The target was a carrier domain-containing protein from Nonomuraea.

Target sequence: MRPDAEVERVVSRVLSELLDGMDVDPTVPFFRLGATSLTLVRAHVRLTELLDPRLTVVDLFNHPTIRQLALHITERRAEGPPPAPAGNGDATARRAQARRLARLKAEESTR

Starting antibody Fv, with VH and VL each numbered sequentially: VH: DVQLQESGPGLVKPSQSLSLTCTVTGYSTTSLTALNWIRQFPGNELEWMGYILFFGITSYNPSLKSRISITRDTSKNQFFLQLNPVTTEDTATYYCARIDLYKEAIAYWGQGTLVTVSA VL: DIKMTQSPSLMSASPGEKVTMTCSASSSVSYIYWYQQKPRSSPKPWIYLTSKLASGVPARFSGSGSGTSYSLTISSMEAEDAATYYCQQLSGNHFTFGAGTKLEIK

In silico complex, binder last:
């Protein structure tokens, strides 16, 4: 599957800017491009403004190349708006995000 | 409003450990995006020491990497700096500071605490 | 690491004068950040992302530049602008600061 070309172009531009103008290979994992966890947190802020306000910081860790992230954003746009939260949905979502982020913390340590 | 306050001993002997606490009020430590330690030497130069992200990942200035540890206690809204061992060259005002990810600037600074390393 | 060089280290200006100070990076960076610090106070964010004013910063301040060369400009000096200004970069992994430019009122 290939992502929307404009989405991939925007993701590439954001990563290149945060990496001081580096030519970024869309198939290389972010951490091998020289990104840090802070780089990805900064990228998340920009991408939610430019592409998809539903994007989470965890999405960047789960889809750790430009191509994979662009595909995820492309597919999410096709799904439409997120479901409305259930009564305890905020607490449940925070617990799920916390577990995912704990996993990603371990992955950053191993690179 | 988020407020940051540094605390710890103002005088440390060379070869010992420097330990500082940053206490955060007005915000949960799990809601902070990045908590930084920054120091300012007597000549007014600023040096970034390191940060800890809201999920616990740390990054340190390479010049300090063998000596520095940044940790947190989320139940107390506290962050900790440890620098071990210290020399007189570590005499500085130490700040904890929070980055604003939208502006990508170090937006919130504590008052700073002076630490003198002297025999 | 990227070294930040600020110039001049010290300058003076009379009220109403235009003030420009510079910040050079040892290699290309995407953005520069500026902080104002007054005696016995913590640094305050002043200009972010090279050219955007932080909240409460007077419109007489501006920031510009790209690559390795950046500047902070005050279009008309006021007494309250007397302070030390630091530039800072956050490219790649680490924050680095310039040594500061101290601006005094004549």
């Amino acid at each position: 599957m290939r992502p929307d070309a404009e989405v991939e172009r925007v993701v590439s531009r954001v990563l290149s800017e945060l990496l001081d103008g580096m030519d970024v290979d869309p198939t290389v994992p972010f951490f091998r491009l020289g990104a840090t966890s802070l780089t990805l947190v900064r990228a998340h802020v920009r991408l939610t403004e430019l592409l998809d306000p539903r994007l989470t910081v965890v999405d960047l860790f789960n889809h750790p190349t430009i191509r994979q992230l662009a595909l995820h954003i492309t597919e999410r746009r096709a799904e439409g708006p997120p479901p409305a939260p259930a009564g305890n949905g905020d607490a449940t979502a925070r617990r799920a995000q916390a577990r995912r982020l704990a996993r990603l913390k371990a992955e950053e340590s191993t690179r | 409003d988020v407020q940051l306050q540094e605390s710890g001993p103002g005088l440390v002997k060379p070869s010992q450990s420097l330990s500082l606490t940053c206490t955060v009020t007005g915000y949960s430590t799990t809601s902070l995006t990045a908590l930084n330690w920054i120091r300012q030497f007597p000549g007014n130069e600023l040096e970034w020491m390191g940060y800890i992200l809201f999920f616990g990942i740390t990054s340190y200035n390479p010049s300090l990497k063998s000596r520095i540890s940044i940790t947190r206690d989320t139940s107390k809204n506290q962050f900790f700096l440890q620098l071990n061992p210290v020399t007189t060259e570590d005499t500085a005002t130490y700040y904890c500071a929070r980055i604003d990810l939208y502006k990508e600037a170090i937006a919130y600074w504590g008052q700073g605490t002076l630490v003198t390393v002297s025999a | 690491d990227i070294k930040m060089t600020q110039s001049p280290s010290l300058m003076s200006a009379s009220p109403g004068e235009k003030v420009t100070m510079t910040c050079s990076a040892s290699s290309s960076v995407s953005y520069i950040y500026w902080y104002q610090q007054k005696p016995r106070s913590s640094p305050k964010p002043w200009i972010y992302l090279t050219s955007k004013l932080a909240s409460g910063v007077p419109a007489r301040f501006s920031g510009s530049g790209s690559g390795t060369s950046y500047s902070l400009t005050i279009s008309s000096m006021e007494a309250e602008d007397a302070a030390t200004y630091y530039c800072q970069q956050l490219s790649g992994n680490h924050f680095t600061f310039g040594a500061g430019t101290k601006l005094e009122i004549k």

Nothing here was tested at the bench; every structure and outcome is a model's prediction.

The first mutant paired VH L53S with VL S28E, and in the model it bound less well than the starting design. VH L53, in CDR-H2, had rested against target S37, while VL S28, in CDR-L1, only grazed target D20. The mutant had no reliable placement on the target. Serine offers less surface than leucine, and glutamate could repel D20, so either swap may have been responsible.

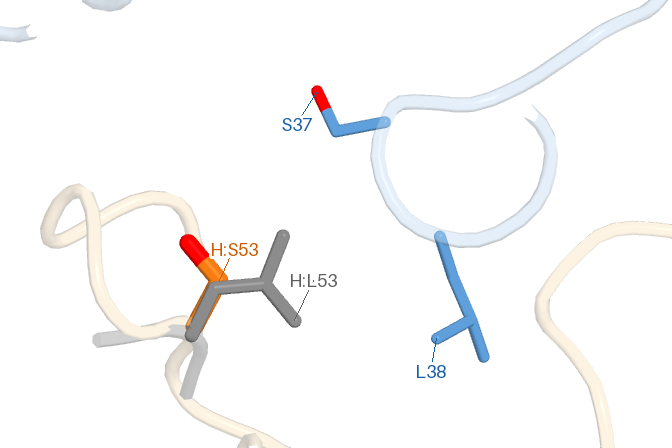
VH L53S overlaid on the earlier pose near target S37 and L38, with the old side chain gray, the new one orange and the target's residues blue. The close-ups each come from a single predicted structure, whose polar contacts are dashed; only those that persist from model to model count as bonds in the text.

Next came VL L90A, which lowered the predicted affinity relative to the starting design. This CDR-L3 leucine had packed against target L38 and R42, and with alanine the model could not settle on a pose. A lone methyl group probably fell short of both the target leucine and the greasy stem of the arginine.

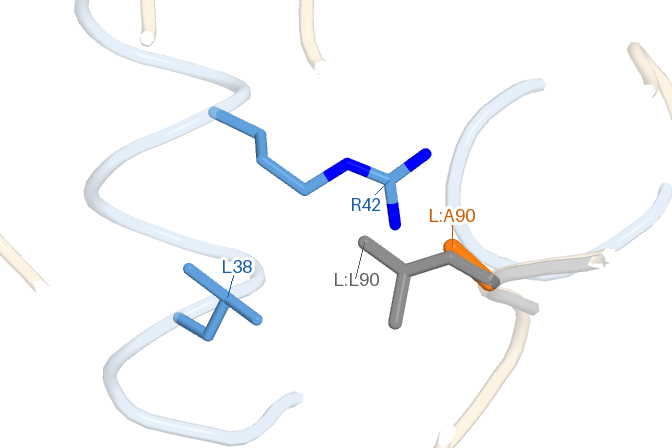
VL L90A overlaid on the earlier pose, with target L38 and R42.

With VL L90D and VL N93D included, the binder was expected to underperform the starting design. VL L90 had lain against target L38 and R42, and VL N93 against target T36; the mutant's position was uncertain. Aspartate might seem a natural partner for R42, but it would also put a charge against L38. The second swap kept this explanation from being more than a guess.

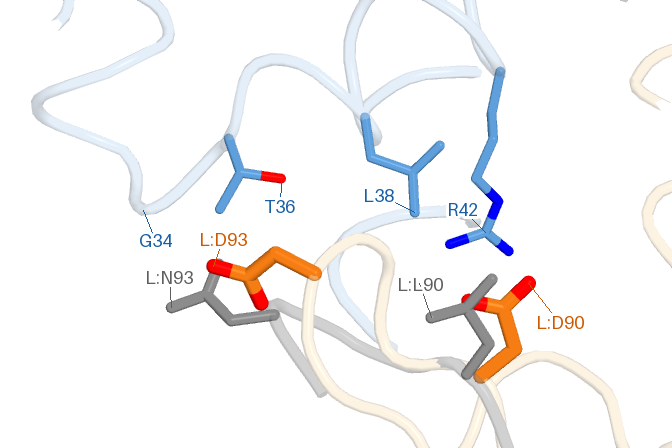
VL L90D and N93D overlaid on the earlier pose, with target G34, T36, L38 and R42.

With VH Y51R in place, the modelled binder again fell behind the starting design. The CDR-H2 tyrosine had packed on target L38, and the arginine version found no convincing fit. A flat ring makes a good cover for a leucine, and a flexible, charged side chain was probably a poor substitute.

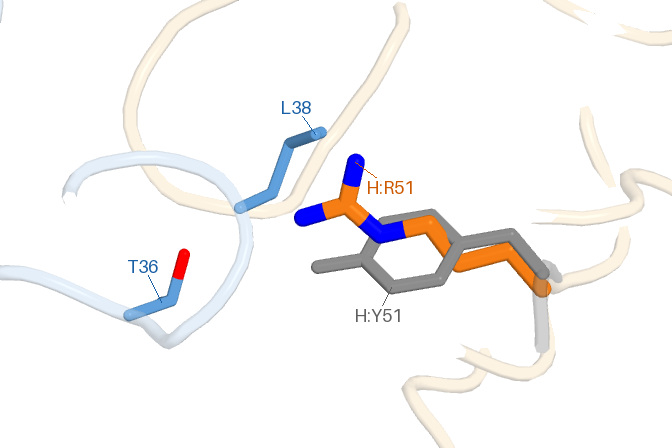
VH Y51R overlaid on the earlier pose, with target T36 and L38.

In the model, VH G56S left the binder about as good at binding as before. The CDR-H2 glycine had brushed target K105, whereas the serine touched nothing consistently. Nearby, VH F54 picked up packing against target V41 and V57, but this brought no clear benefit, and the swap was not kept.

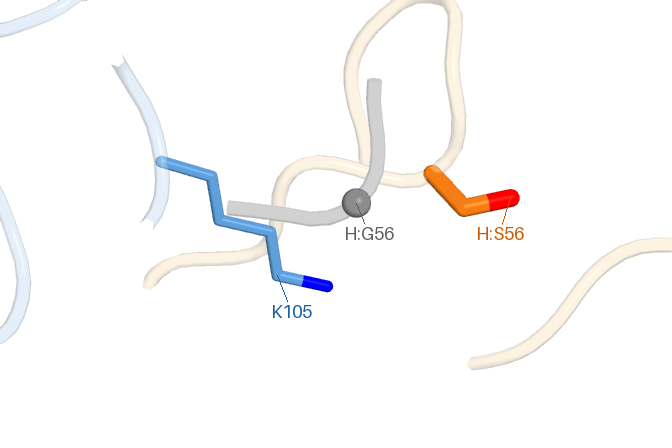
VH G56S, with target K105.

Then came VL G92A, and predicted affinity dropped below that of the starting design. This CDR-L3 glycine had made only glancing contact with target L18, T36 and T39, yet adding a methyl group left the pose in doubt. Glycine fits tight spaces and allows backbone angles that other residues resist, and either property could have mattered here.

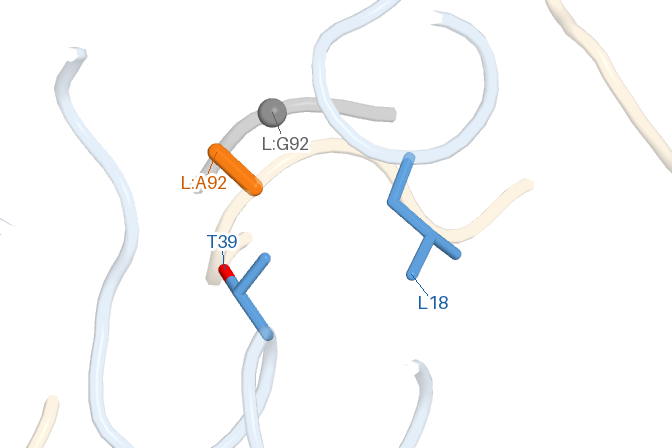
VL G92A, with target L18 and T39.

A mutant carrying VL G92T was also expected to trail the starting design. Threonine could in principle have hydrogen bonded to target T36 or T39, which the glycine had skimmed, but no dependable pose emerged. Together with the alanine result, this suggested that the loop had little tolerance for a side chain at this position.

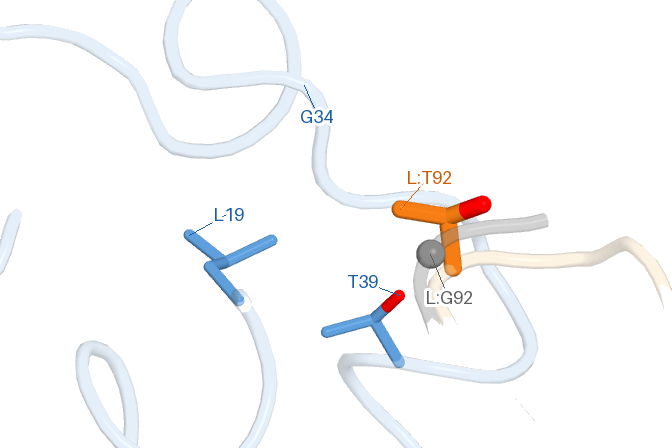
VL G92T overlaid on the earlier pose, with target L19, G34 and T39.

With VH L101E and VL Y33V together, the predicted binding was weaker than at the start. VH L101, in CDR-H3, had packed on target V41 and V45, and VL Y33 had lightly touched target R42. The model could not place the mutant with any assurance. A carboxylate against valines was a plausible cause, though shrinking the tyrosine may also have hurt.

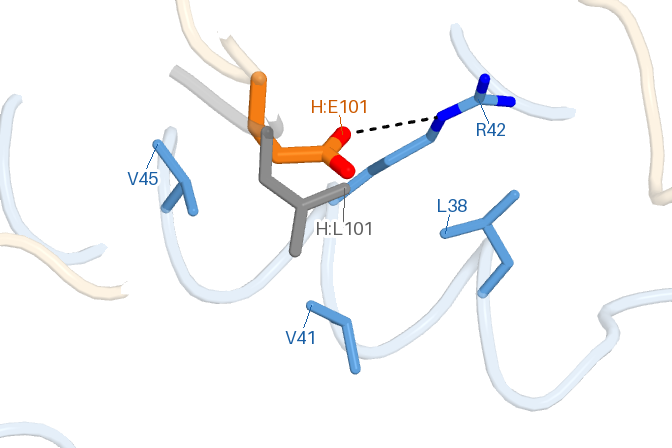
VH L101E, with target L38, V41, R42 and V45.

In the model, the pairing of VH F55Y and VL G92P made the binder worse. VH F55, in CDR-H2, had leaned on target L101, and VL G92 had sat close to target L18, T36 and T39; the mutant had no well-defined pose. Proline fitted the pattern of poorly tolerated replacements for that glycine, so little could be learned about the tyrosine's added hydroxyl.

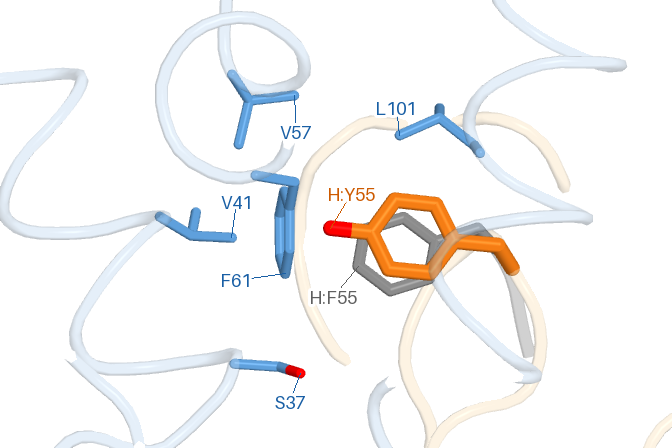
VH F55Y overlaid on the earlier pose, with target S37, V41, V57, F61 and L101.

On its own, VH L101Y reduced the computed affinity relative to the starting design. The leucine's packing on target V41 and V45 gave way to an uncertain pose. Tyrosine is largely hydrophobic, but it is also longer, flatter and polar at the tip. Read alongside the glutamate mutant, this suggested a spot suited to a compact, nonpolar side chain.

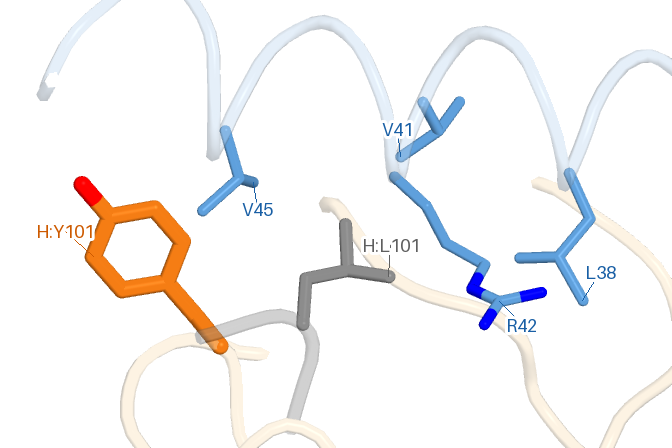
VH L101Y overlaid on the earlier pose, with target L38, V41, R42 and V45.

With VH S31R included, the binder was expected to outbind the starting design, and it became the best design so far. Neither serine nor arginine at this CDR-H1 position kept up any contact with the target. The neighboring VH L32, however, began to pack on target V41. The arginine may have shifted the loop, although the contacts did not show how.

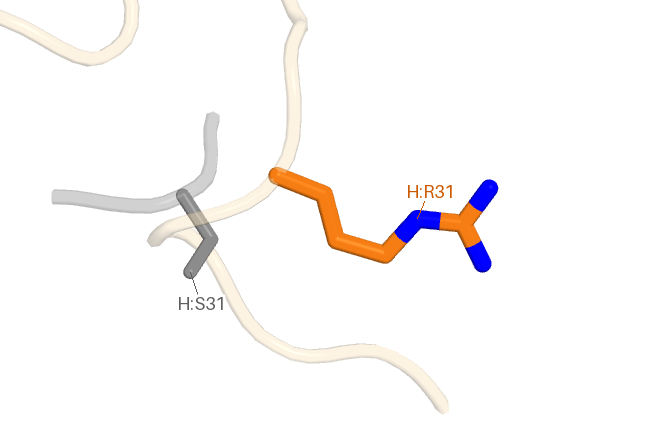
VH S31R, with no target residue close enough to be drawn.

With VH I57L and VH Y102F added to that design, the modelled binder fell far behind it. VH I57, in CDR-H2, had been packing on target K105, and VH Y102, in CDR-H3, on target V45 and E49. Both swaps looked mild, yet the model no longer found a trustworthy pose. The isoleucine's branching could have mattered, as could the tyrosine's hydroxyl near E49, but the two effects could not be separated.

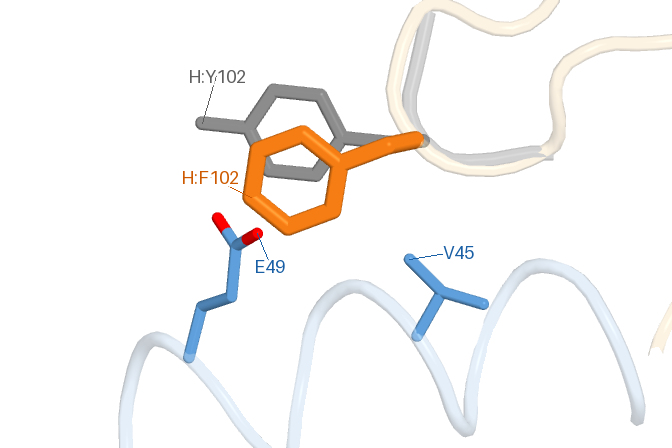
VH Y102F overlaid on the earlier pose, with target V45 and E49.

In the model, VL Y31D with VL L90E left the binder much worse than the best design so far. VL Y31, in CDR-L1, had been hydrogen bonding to target E17, while VL L90 packed on target L38 and R42. The mutant's placement was unresolved. Aspartate could have repelled E17, and glutamate, like the earlier replacements for VL L90, gave up a hydrophobic side chain beside L38. Having target arginines nearby was apparently not enough to make these acids welcome.

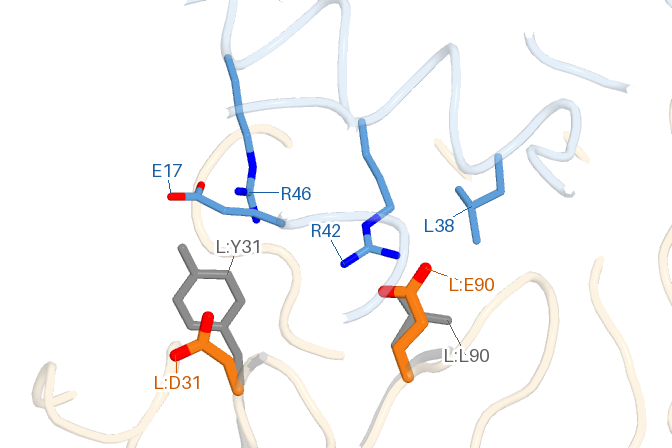
VL L90E and Y31D overlaid on the earlier pose, with target E17, L38, R42 and R46.

The next mutant combined VH F54Y with VL V29I, and its predicted affinity rose above that of the best design so far. VH F54 had lacked a lasting contact, whereas the tyrosine packed on target V41. In CDR-L1, the longer isoleucine turned a light touch on target D20 into real packing. VL Y31 also gained packing and a hydrogen bond with target R46, while VH L32 lost its contact with V41. Either small enlargement may have tightened the fit, and both were carried forward.

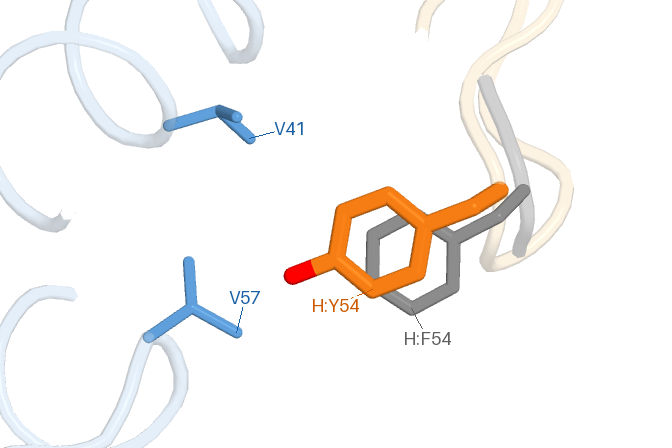
VH F54Y, with target V41 and V57.

With VH T29I included as well, the binder was expected to surpass the best design so far, and the swap was kept. This CDR-H1 position had no persistent contact with the target as either threonine or isoleucine, so the contacts did not explain the gain. A more hydrophobic residue may have steadied the loop from within.

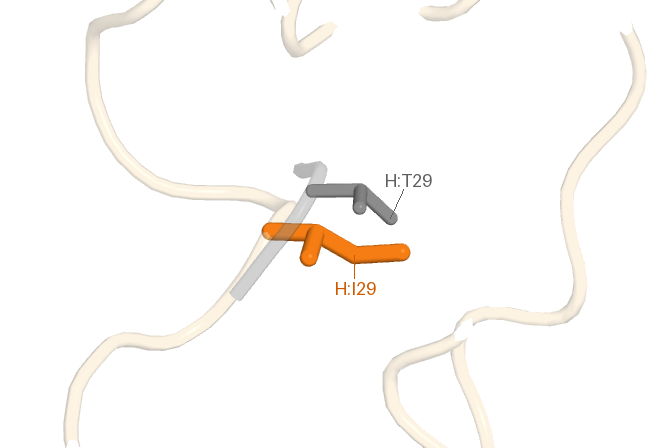
VH T29I, with no target residue close enough to be drawn.

With VH A105I and VL Y31F in place, the modelled binder outdid the best design so far and took its place. VH position 105, in CDR-H3, held no steady contact with the target before or after. VL Y31 had hydrogen bonded to target R46 and packed against it; the phenylalanine gave up the hydrogen bond but packed on both R46 and target E17. The ring therefore seemed to matter more than its hydroxyl, though the gain could have come from either swap.

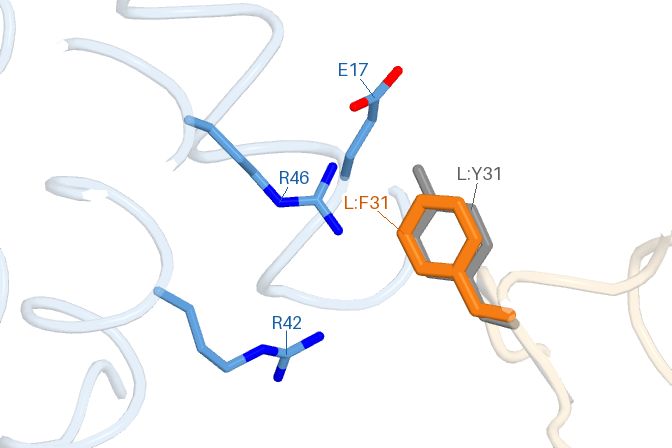
VL Y31F, with target E17, R42 and R46.

In the model, VH Y54R with VL F95L made the binder far poorer at binding than the best design so far. VH Y54 had covered target V41, and VL F95, in CDR-L3, had covered target L38. Without those rings, no credible pose was found. Arginine brought a charge to a hydrophobic patch and leucine offered less surface than phenylalanine, so both were possible culprits.

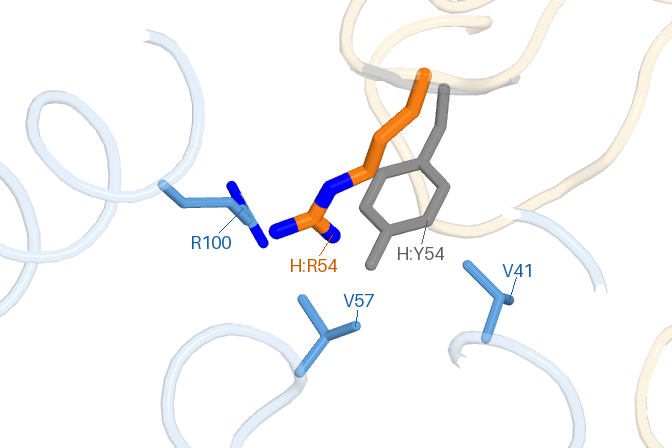
VH Y54R overlaid on the earlier pose, with target V41, V57 and R100.

Then came VL S30F, which sharply lowered the predicted affinity relative to the best design so far. The CDR-L1 serine had hydrogen bonded to the backbone of target E17, and through its own backbone to target D20. Phenylalanine kept the bond to D20 and packed on target E17, D20 and G21, but the bond to E17 disappeared, as did the packing of VL F31 on E17. The added bulk apparently could not make up for a well-placed hydroxyl and a neighbor's contact.

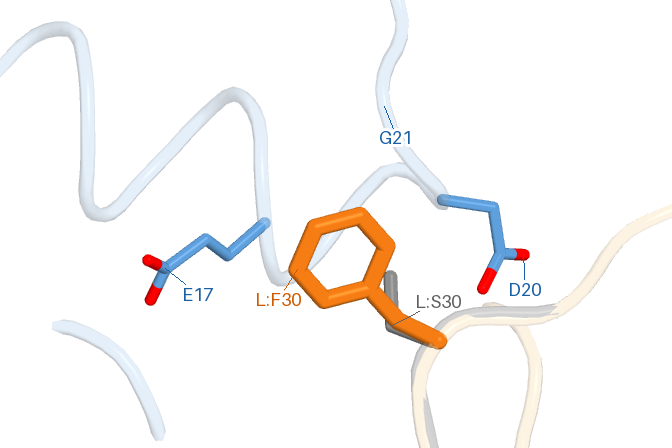
VL S30F, with the old binder overlaid on the new pose beside target E17, D20 and G21.

The best design overall carried VH T29I, S31R, F54Y and A105I, along with VL V29I and Y31F. It was predicted to bind far better than the starting design, although confidence in its modelled interface was only moderate.

Final design: VH: DVQLQESGPGLVKPSQSLSLTCTVTGYSITRLTALNWIRQFPGNELEWMGYILYFGITSYNPSLKSRISITRDTSKNQFFLQLNPVTTEDTATYYCARIDLYKEIIAYWGQGTLVTVSA VL: DIKMTQSPSLMSASPGEKVTMTCSASSSISFIYWYQQKPRSSPKPWIYLTSKLASGVPARFSGSGSGTSYSLTISSMEAEDAATYYCQQLSGNHFTFGAGTKLEIK

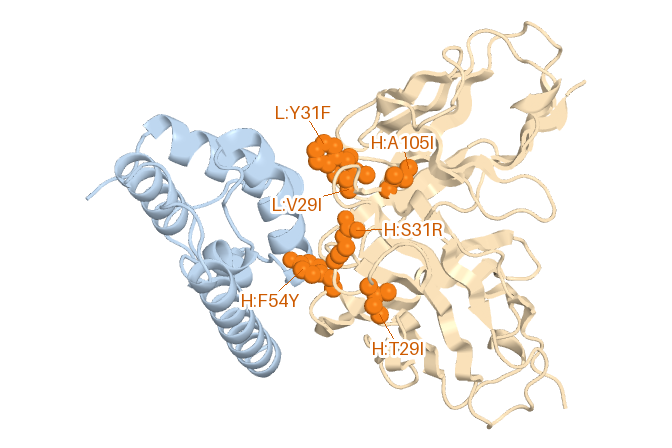
The whole final complex, with the target pale blue, the binder pale orange and the side chains that differ from the start as orange spheres.

Above all, the predictions favored nonpolar and aromatic cover for the target helix bearing L38, V41 and V45. In the final design, target L38 was met by VH Y51, VH L53, VL L90 and VL F95. Target V41 was met by VH Y54, F55 and L101, and target V45 by VH L32 and Y102, while VH I57 reached target L104. Single swaps gave the clearest support for the ring at VH 51 and the leucines at VH 101 and VL 90.

Beside that patch, the favored design made specific polar contacts. VH E104 formed salt bridges with target R42 and R46, VL S91 hydrogen bonded to target D20, and VL N93 rested on target T36, though none of these was changed alone. Around target E17 and D20, the predictions preferred a small hydrogen-bonding serine at VL 30, flanked in the best design by isoleucine at VL 29 and an aromatic ring at VL 31 that also lay against target R46. They also favored arginine at VH 31 and isoleucine at VH 29, even though neither had a steady contact with the target.

The changes to avoid, by these predictions, were putting charges where the binder covered target L38, V41 and V45, shrinking VL L90, enlarging VH L101, placing a bulky ring at VL 30 and replacing the glycine at VL 92.